Tuning a minibinder against a lactose/cellobiose IIB subunit

A cysteine at the tip of a strand is the landmark of this site on the lactose/cellobiose-specific IIB subunit of a Halanaerobiales phosphotransferase system. In this family, it carries a phosphoryl group on its way to an incoming sugar. None of the binders here has been made or tested, and all structures and binding effects are predictions.

Target: MKILLVCNAGMSTSLLVEKMKEAAENRELDILINAVSCGKFEDSFEEYDVVLLGPQIKYKEKSMRKIAEAKGTALDVVDSAAYGMVDGEKALDQAIQLVKQ

Starting design, a 92-residue minibinder: SRRARRIRRRIKRFIYRVVEILERGRAREVVRRYGSRVDEFYRIQEETTDERVQSIAATAIDLLYAALHYDRMSDREKRRLLREARRKADAN

Predicted complex (target, then binder):
Amino acid sequence: MKILLVCNAGMSTSLLVEKMKEAAENRELDILINAVSCGKFEDSFEEYDVVLLGPQIKYKEKSMRKIAEAKGTALDVVDSAAYGMVDGEKALDQAIQLVKQ
Amino acid sequence: SRRARRIRRRIKRFIYRVVEILERGRAREVVRRYGSRVDEFYRIQEETTDERVQSIAATAIDLLYAALHYDRMSDREKRRLLREARRKADAN
């Protein structure tokens, strides 16, 4: 499974990605997790099974969802509390649930 | 609009203020004094259709989230954070 995290400028997401990788490792899941800025979203998302948006770019959700859904890629916004707490387990669960829908 | 420009200037000044405090190694002060303002910036994003306002508010939110973990960042990560925050503020 491949997860793409999209952020505003890549400044606050690196720790969340690290925690998500740790959670996947602890569960012995073969999961690839990468992050890009909003500007790279359109060029990047097709390589991934699911897209998670940082909550600070929630205002872009509707437009990005239209682009992703046109190609069959699931998209959601990371829960803001989980993002602020750097809850890698919750963010990973969110991505897995979207793929299983 | 004049309202959008006023809001952007206020957010820009906030970003520069937080950057200054972080440069002095006082990330805990940022969290204590300004951490609750994340909700204000989300409200600003919801109340406007001006993408420049939404974008600069996103930068303020980024910076506040980063402040929570600033002391765990490497020096290189810290410099990149502050440089990007300034760049975004300067562009607006």

The target's cysteine, C7, leads into a loop running from N8 to S12. Target residues P55, Q56 and Y59 form one neighboring patch, and L15, Y83, G84 and V86 another. The binder lays helix 3 across the site, supported by helices 2 and 4. Each mutant is built on the current lead, initially the starting design, and compared with it.

Mutant 1. The H69M variant is predicted to keep about the affinity of the current lead. On binder helix 3, histidine rests against the target's L15 and V86, whereas methionine holds only L15. A flexible hydrophobic side chain seems an adequate substitute beside these nonpolar residues, but the change is not kept.

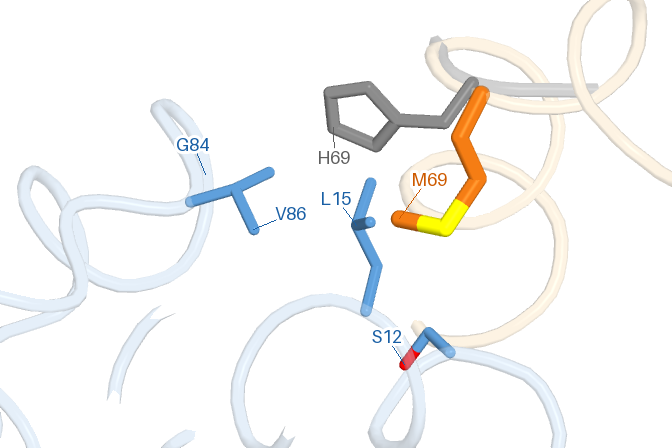
H69M near target S12, L15, G84 and V86, with the old side chain gray, the new one orange and target residues blue. Dashes in these pictures mark polar contacts in a single prediction; the text counts only contacts that most of the models share.

Mutant 2. As a result of L68P, predicted affinity drops. Leucine on helix 3 only grazes the target's G84, and proline has no lasting contact. Elsewhere, the binder's D62 and E84 let go of target M11, while helix 4 finds other contacts. Proline lacks the backbone NH needed for helical hydrogen bonding, so distortion of helix 3 is the likely cost. The leucine stays.

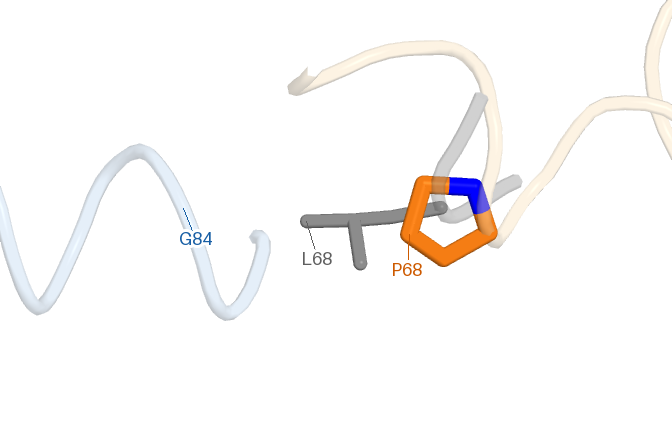
L68P with target G84.

Mutant 3. What Y42F and D62E do together is boost predicted binding. On helix 2, phenylalanine keeps the tyrosine's contact with target P55 but gives up Q56. On helix 3, glutamate retains the aspartate's hydrogen bonds to target N8 and S12, loses Q56 and M11, and leans against S12. The binder's Y65 also reaches target P55. The longer acid may sit more comfortably at the loop, though neither change can be credited alone. This becomes the current lead.

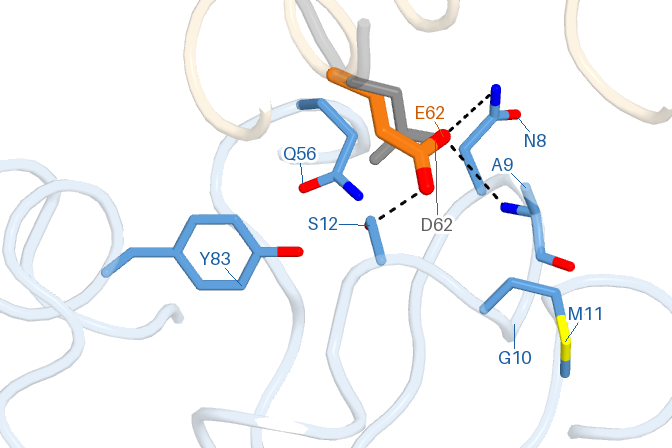
D62E among target N8, A9, G10, M11, S12, Q56 and Y83.

Mutant 4. Carrying S55N and A58M, the binder is expected to bind far worse than the current lead. Both sit on helix 3. Asparagine loses the serine's faint contact with target Y59, while methionine spreads beyond the alanine's partner, target Q56, to N8 and I57. Binder T59 loses its hydrogen bond to target N8, although new bonds form farther along the helix. Crowding by methionine is plausible but unproven, and both changes are dropped.

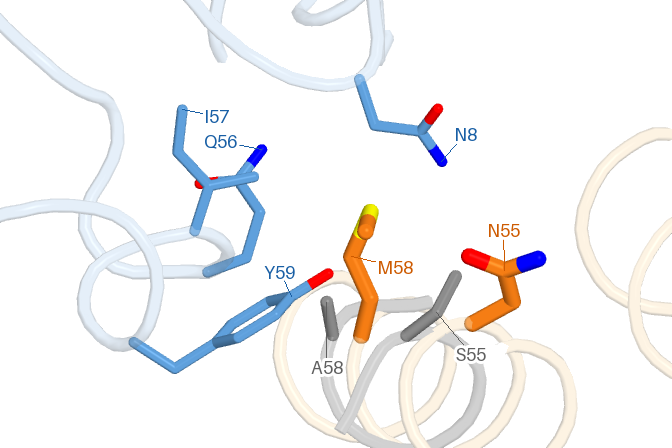
A58M and S55N with target N8, Q56, I57 and Y59.

Mutant 5. For L68K, the prediction is essentially no change in affinity. Leucine lies against the target's G84, and lysine just brushes it. Lysine suits a helix and can point its charge toward solvent, which may be why it is tolerated where proline is not. The lead is unchanged.

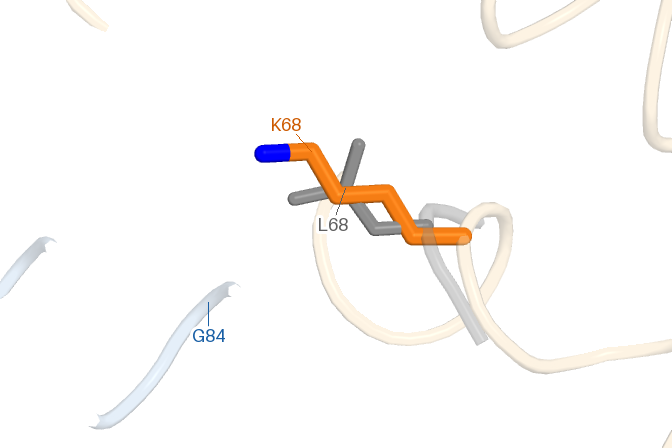
L68K beside target G84.

Mutant 6. The A58T variant should, by prediction, match the current lead's affinity. Where alanine simply touches target Q56, threonine also meets N8 and hydrogen bonds to the Q56 backbone. Binder Y65 and H69 gain bonds to target S80 and the G84 backbone, but binder T59 loses its bond to N8. A modest side chain apparently fits, with gains and losses balancing. Alanine stays.

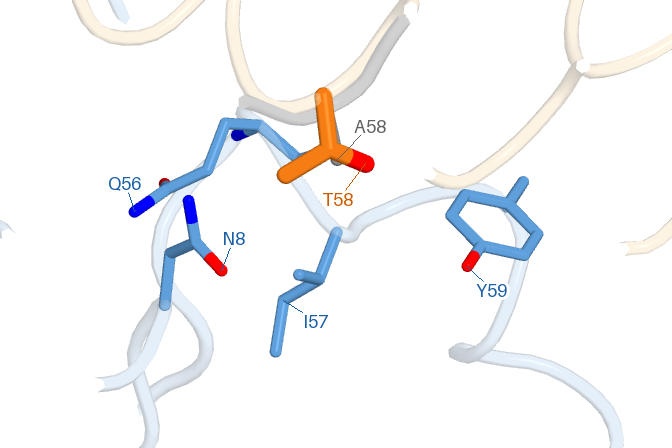
A58T with target N8, Q56, I57 and Y59.

Mutant 7. With E84A, predicted affinity is neither gained nor lost. The glutamate on binder helix 4 skims target A9 and M11, while alanine settles against M11. The carboxylate seems to offer little to these nonpolar neighbors. The change is not carried forward.

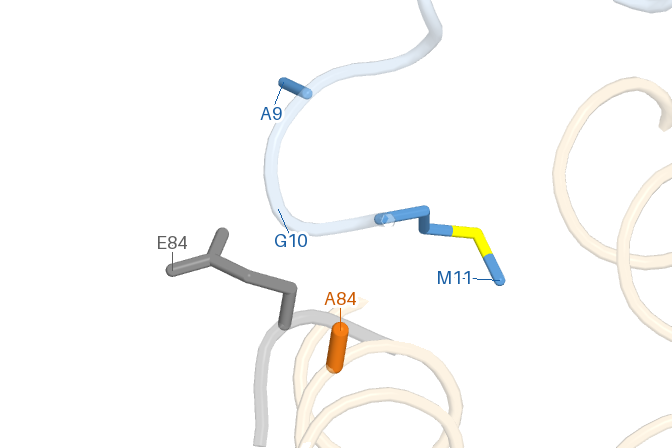
E84A facing target A9, G10 and M11.

Mutant 8. Together, L68I and E77A leave modelled binding about as it was. Isoleucine touches target G84 just as leucine does. On helix 4, alanine gives up the glutamate's slight contact with target S14 and L15. Both positions look peripheral, and neither change is kept.

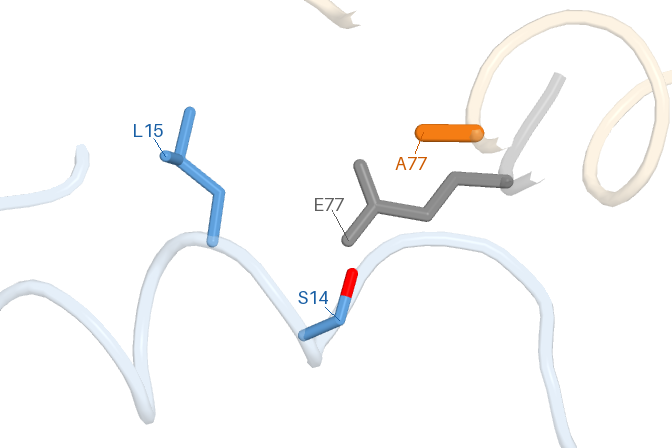
E77A near target S14 and L15.

Mutant 9. With E62Q and R80F, the binder is predicted to bind worse than the current lead. Glutamine loses the glutamate's hydrogen bonds to target N8 and S12 and instead rests against M11. Binder position 80, on helix 4, touches M11 as either arginine or phenylalanine. The lost bonds are the obvious suspect, although the phenylalanine could contribute. The pair is discarded.

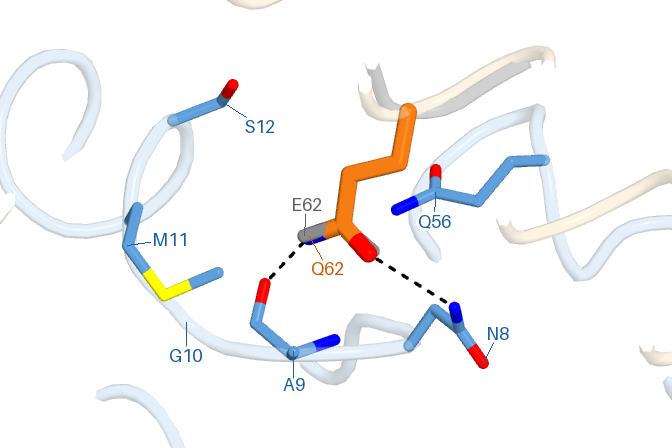
E62Q with target N8, A9, G10, M11, S12 and Q56.

Mutant 10. The computed outcome for E62H is roughly unchanged affinity. Histidine also gives up target N8 and S12, but it touches M11 and hydrogen bonds to Q56 and Y83. Binder T59 releases N8, while binder Y65, H69 and R72 bond to target S80 and the backbone of G84 and M85. This alternative network may compensate, so an acid is apparently not the only workable choice. Glutamate stays.

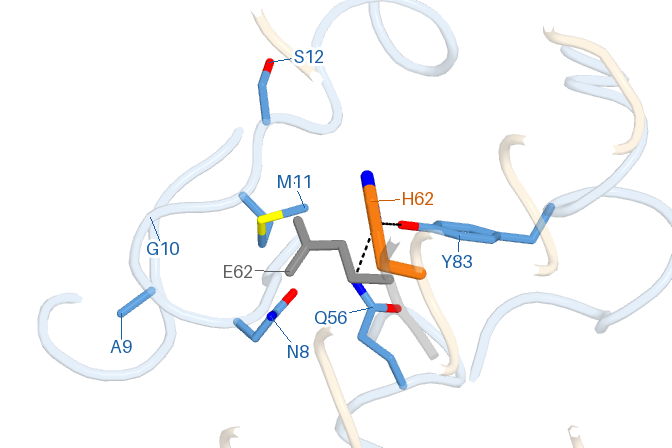
E62H with target N8, A9, G10, M11, S12, Q56 and Y83.

Mutant 11. The L81A variant is predicted to gain affinity. Leucine on helix 4 makes only glancing contact with target M11 and S12, yet the smaller alanine sits firmly against M11. Meanwhile, binder E62 gains hydrogen bonds to the backbone of target G10 and M11. Removing bulk probably lets the loop settle closer, where backbone NH groups of the kind that cradle phosphate can hold a carboxylate. This is the new lead.

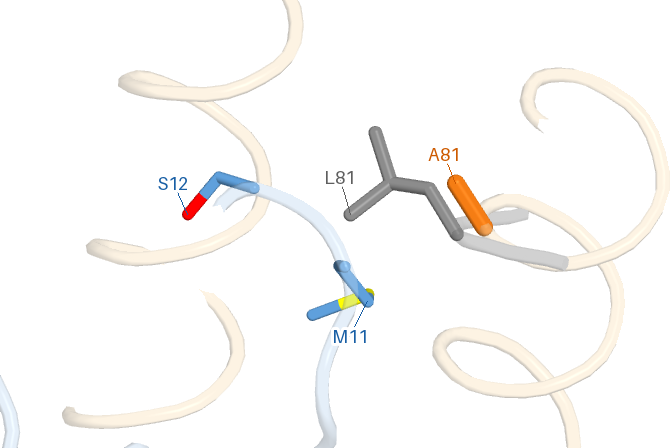
L81A next to target M11 and S12.

Mutant 12. As a result of V38M and E40D, computed affinity rises. Both lie on helix 2, and neither position has a lasting target contact before or after. Binder R72 newly rests against target L15, but the contacts don't really explain the result. An indirect adjustment of the helical bundle is possible. Both changes go into the current lead.

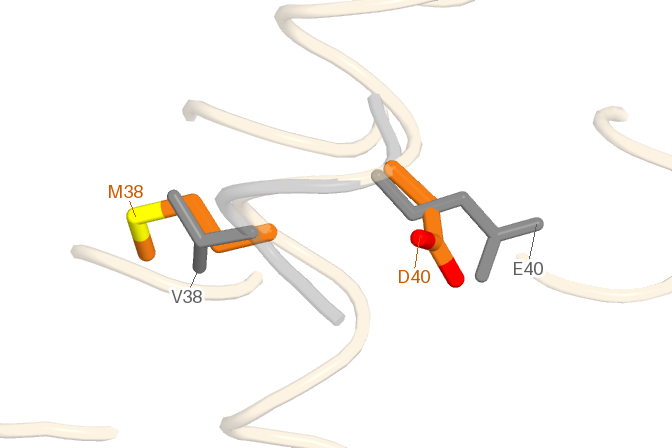
V38M and E40D, with no target residue close enough to be drawn.

Mutant 13. What L68K does on this newer background is leave predicted binding about where it was. Leucine and lysine both lie against target G84, probably because lysine's hydrocarbon stem can stand in for leucine at this edge. Leucine is retained.

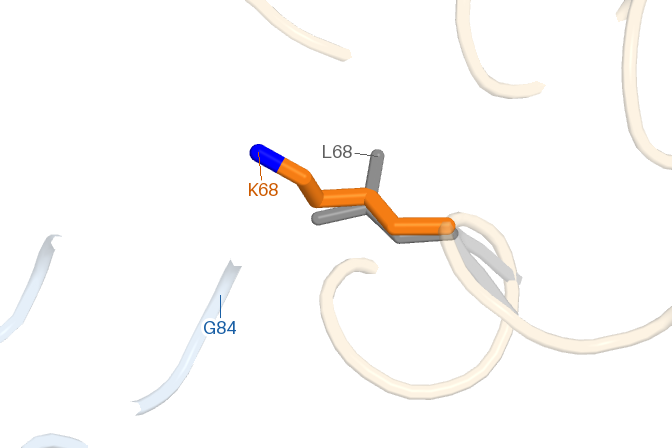
L68K alongside target G84.

Mutant 14. Carrying H69S, the binder is expected to bind worse than the current lead. Histidine covers target S12, L15 and V86, while serine scarcely reaches the last two. Binder R72 leaves L15 for a bond to the target's M85 backbone, binder E62 loosens from N8 and G10, and binder E77 approaches the like-charged target E18. Since methionine is tolerated earlier, the position seems to need bulk more than a ring. Histidine stays.

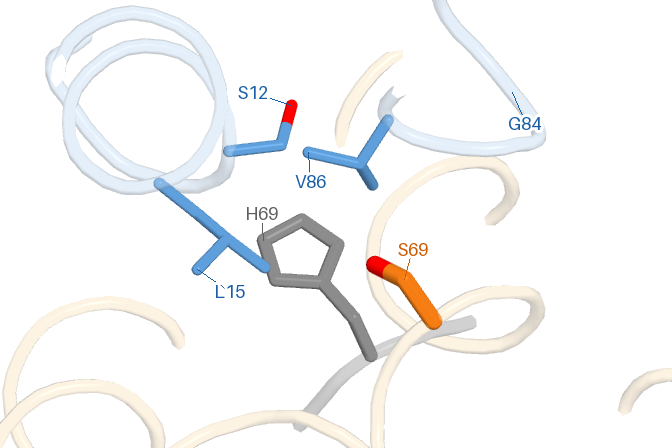
H69S with target S12, L15, G84 and V86.

Mutant 15. For Q54N with A85R, the prediction is a large loss of affinity. Asparagine on helix 3 still touches target Y59, as glutamine does. On helix 4, arginine swaps the alanine's faint contact with target M11 for one with A9. Binder T59 and E62 both lose hydrogen bonds to target N8, and a new salt bridge from binder E51 to target K60 evidently can't make up the deficit. Either change could be responsible, and neither is kept.

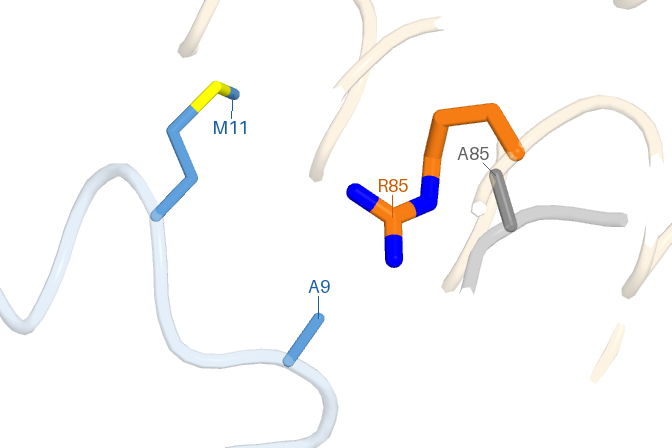
A85R near target A9 and M11.

Mutant 16. The Q54V variant is predicted to lose a great deal of affinity. Valine keeps the glutamine's contact with target Y59, and binder L63 and A85 even pick up target M11, so the contacts don't account for the drop. Valine is short, branched at the beta carbon and a weaker helix former, any of which might matter. The change is rejected.

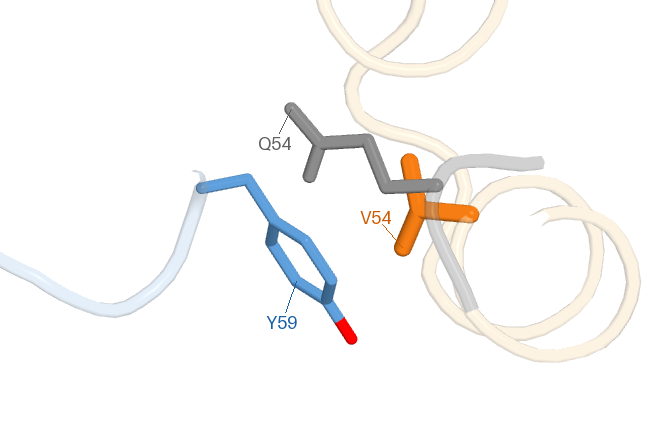
Q54V against target Y59.

Mutant 17. With Q54L, modelled affinity is about the same as before. Leucine, like glutamine, lies against the target's Y59 ring. Both reach farther and favor helices more than valine or asparagine, which suggests that shape counts for more than polarity here. The lead keeps glutamine.

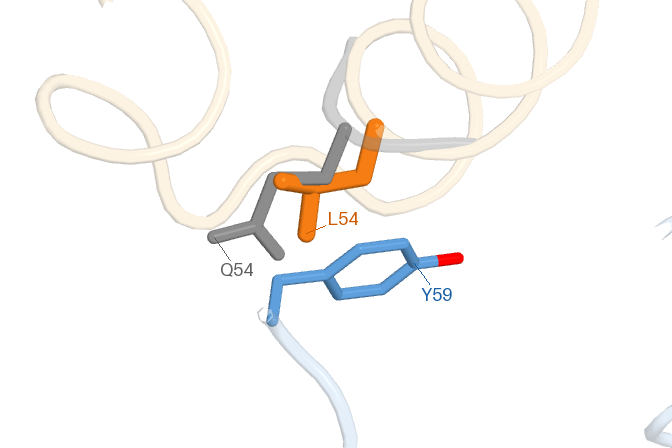
Q54L against target Y59.

Mutant 18. What A58Y and I61L do is sharply reduce predicted binding. Alanine touches only target N8, whereas tyrosine extends to C7, Q56 and I57 and bonds to the N8 backbone. Leucine, a turn along helix 3, keeps the isoleucine's contact with Q56. Binder T59 and E62 both lose their hydrogen bonds to N8. The ring probably wedges the helix away from the loop, though its effect is not isolated. Both changes are dropped.

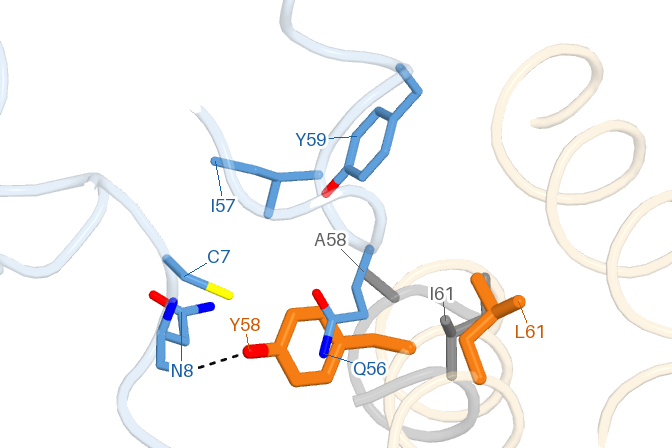
A58Y and I61L with target C7, N8, Q56, I57 and Y59.

Mutant 19. Bearing E62T and E84Q, the binder is predicted to bind far worse than the current lead. Glutamate at 62 hydrogen bonds to target N8, Q56 and the backbone of A9, G10 and M11. Threonine keeps only the N8 bond and a contact with M11. Glutamine at binder position 84 slips off M11 and merely brushes A9, and binder T59, H69 and R72 lose contacts too. Threonine is probably too short for the loop, although both changes may contribute. Neither is kept.

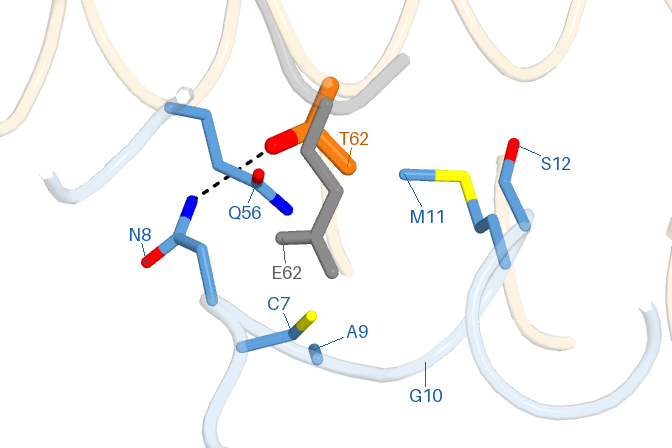
E62T with target C7, N8, A9, G10, M11, S12 and Q56.

The best design overall is mutant 12, which carries V38M, E40D, Y42F, D62E and L81A. It is predicted to bind far better than the starting design, with a confidently modelled interface.

Final design: SRRARRIRRRIKRFIYRVVEILERGRAREVVRRYGSRMDDFFRIQEETTDERVQSIAATAIELLYAALHYDRMSDREKRRALREARRKADAN

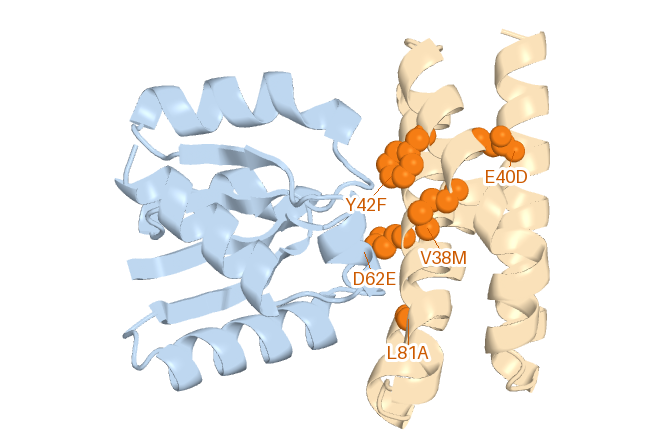
The final complex, with the target pale blue, the binder pale orange and side chains that differ from the start as orange spheres.

So what does this target want? The predictions favor a long polar side chain at binder position 62, with glutamate bonding to the target's N8 to M11 loop and Q56. Histidine matches it in an earlier lead, while pairs containing glutamine or threonine there fare worse. Around that anchor, small side chains are favored: alanine at 81 against target M11, and alanine or threonine at 58. Binder T59 adds a bond to target N8, though some mutants lose it without penalty.

On the flanks, the predictions favor glutamine or leucine at binder position 54 against target Y59, and histidine or methionine at 69 against target L15. Binder F42, Q45, I61 and Y65 complete the cover over target P55, Q56, Y83 and G84. Binder positions 68 and 84 allow some latitude, and M38 with D40 appears to help indirectly.

The things to avoid are proline at 68, valine at 54, serine at 69 and probably bulk at 58. Extra contacts are a poor guide by themselves, since some of the largest predicted losses come with side chains that touch more of the target while hydrogen bonds to its loop disappear.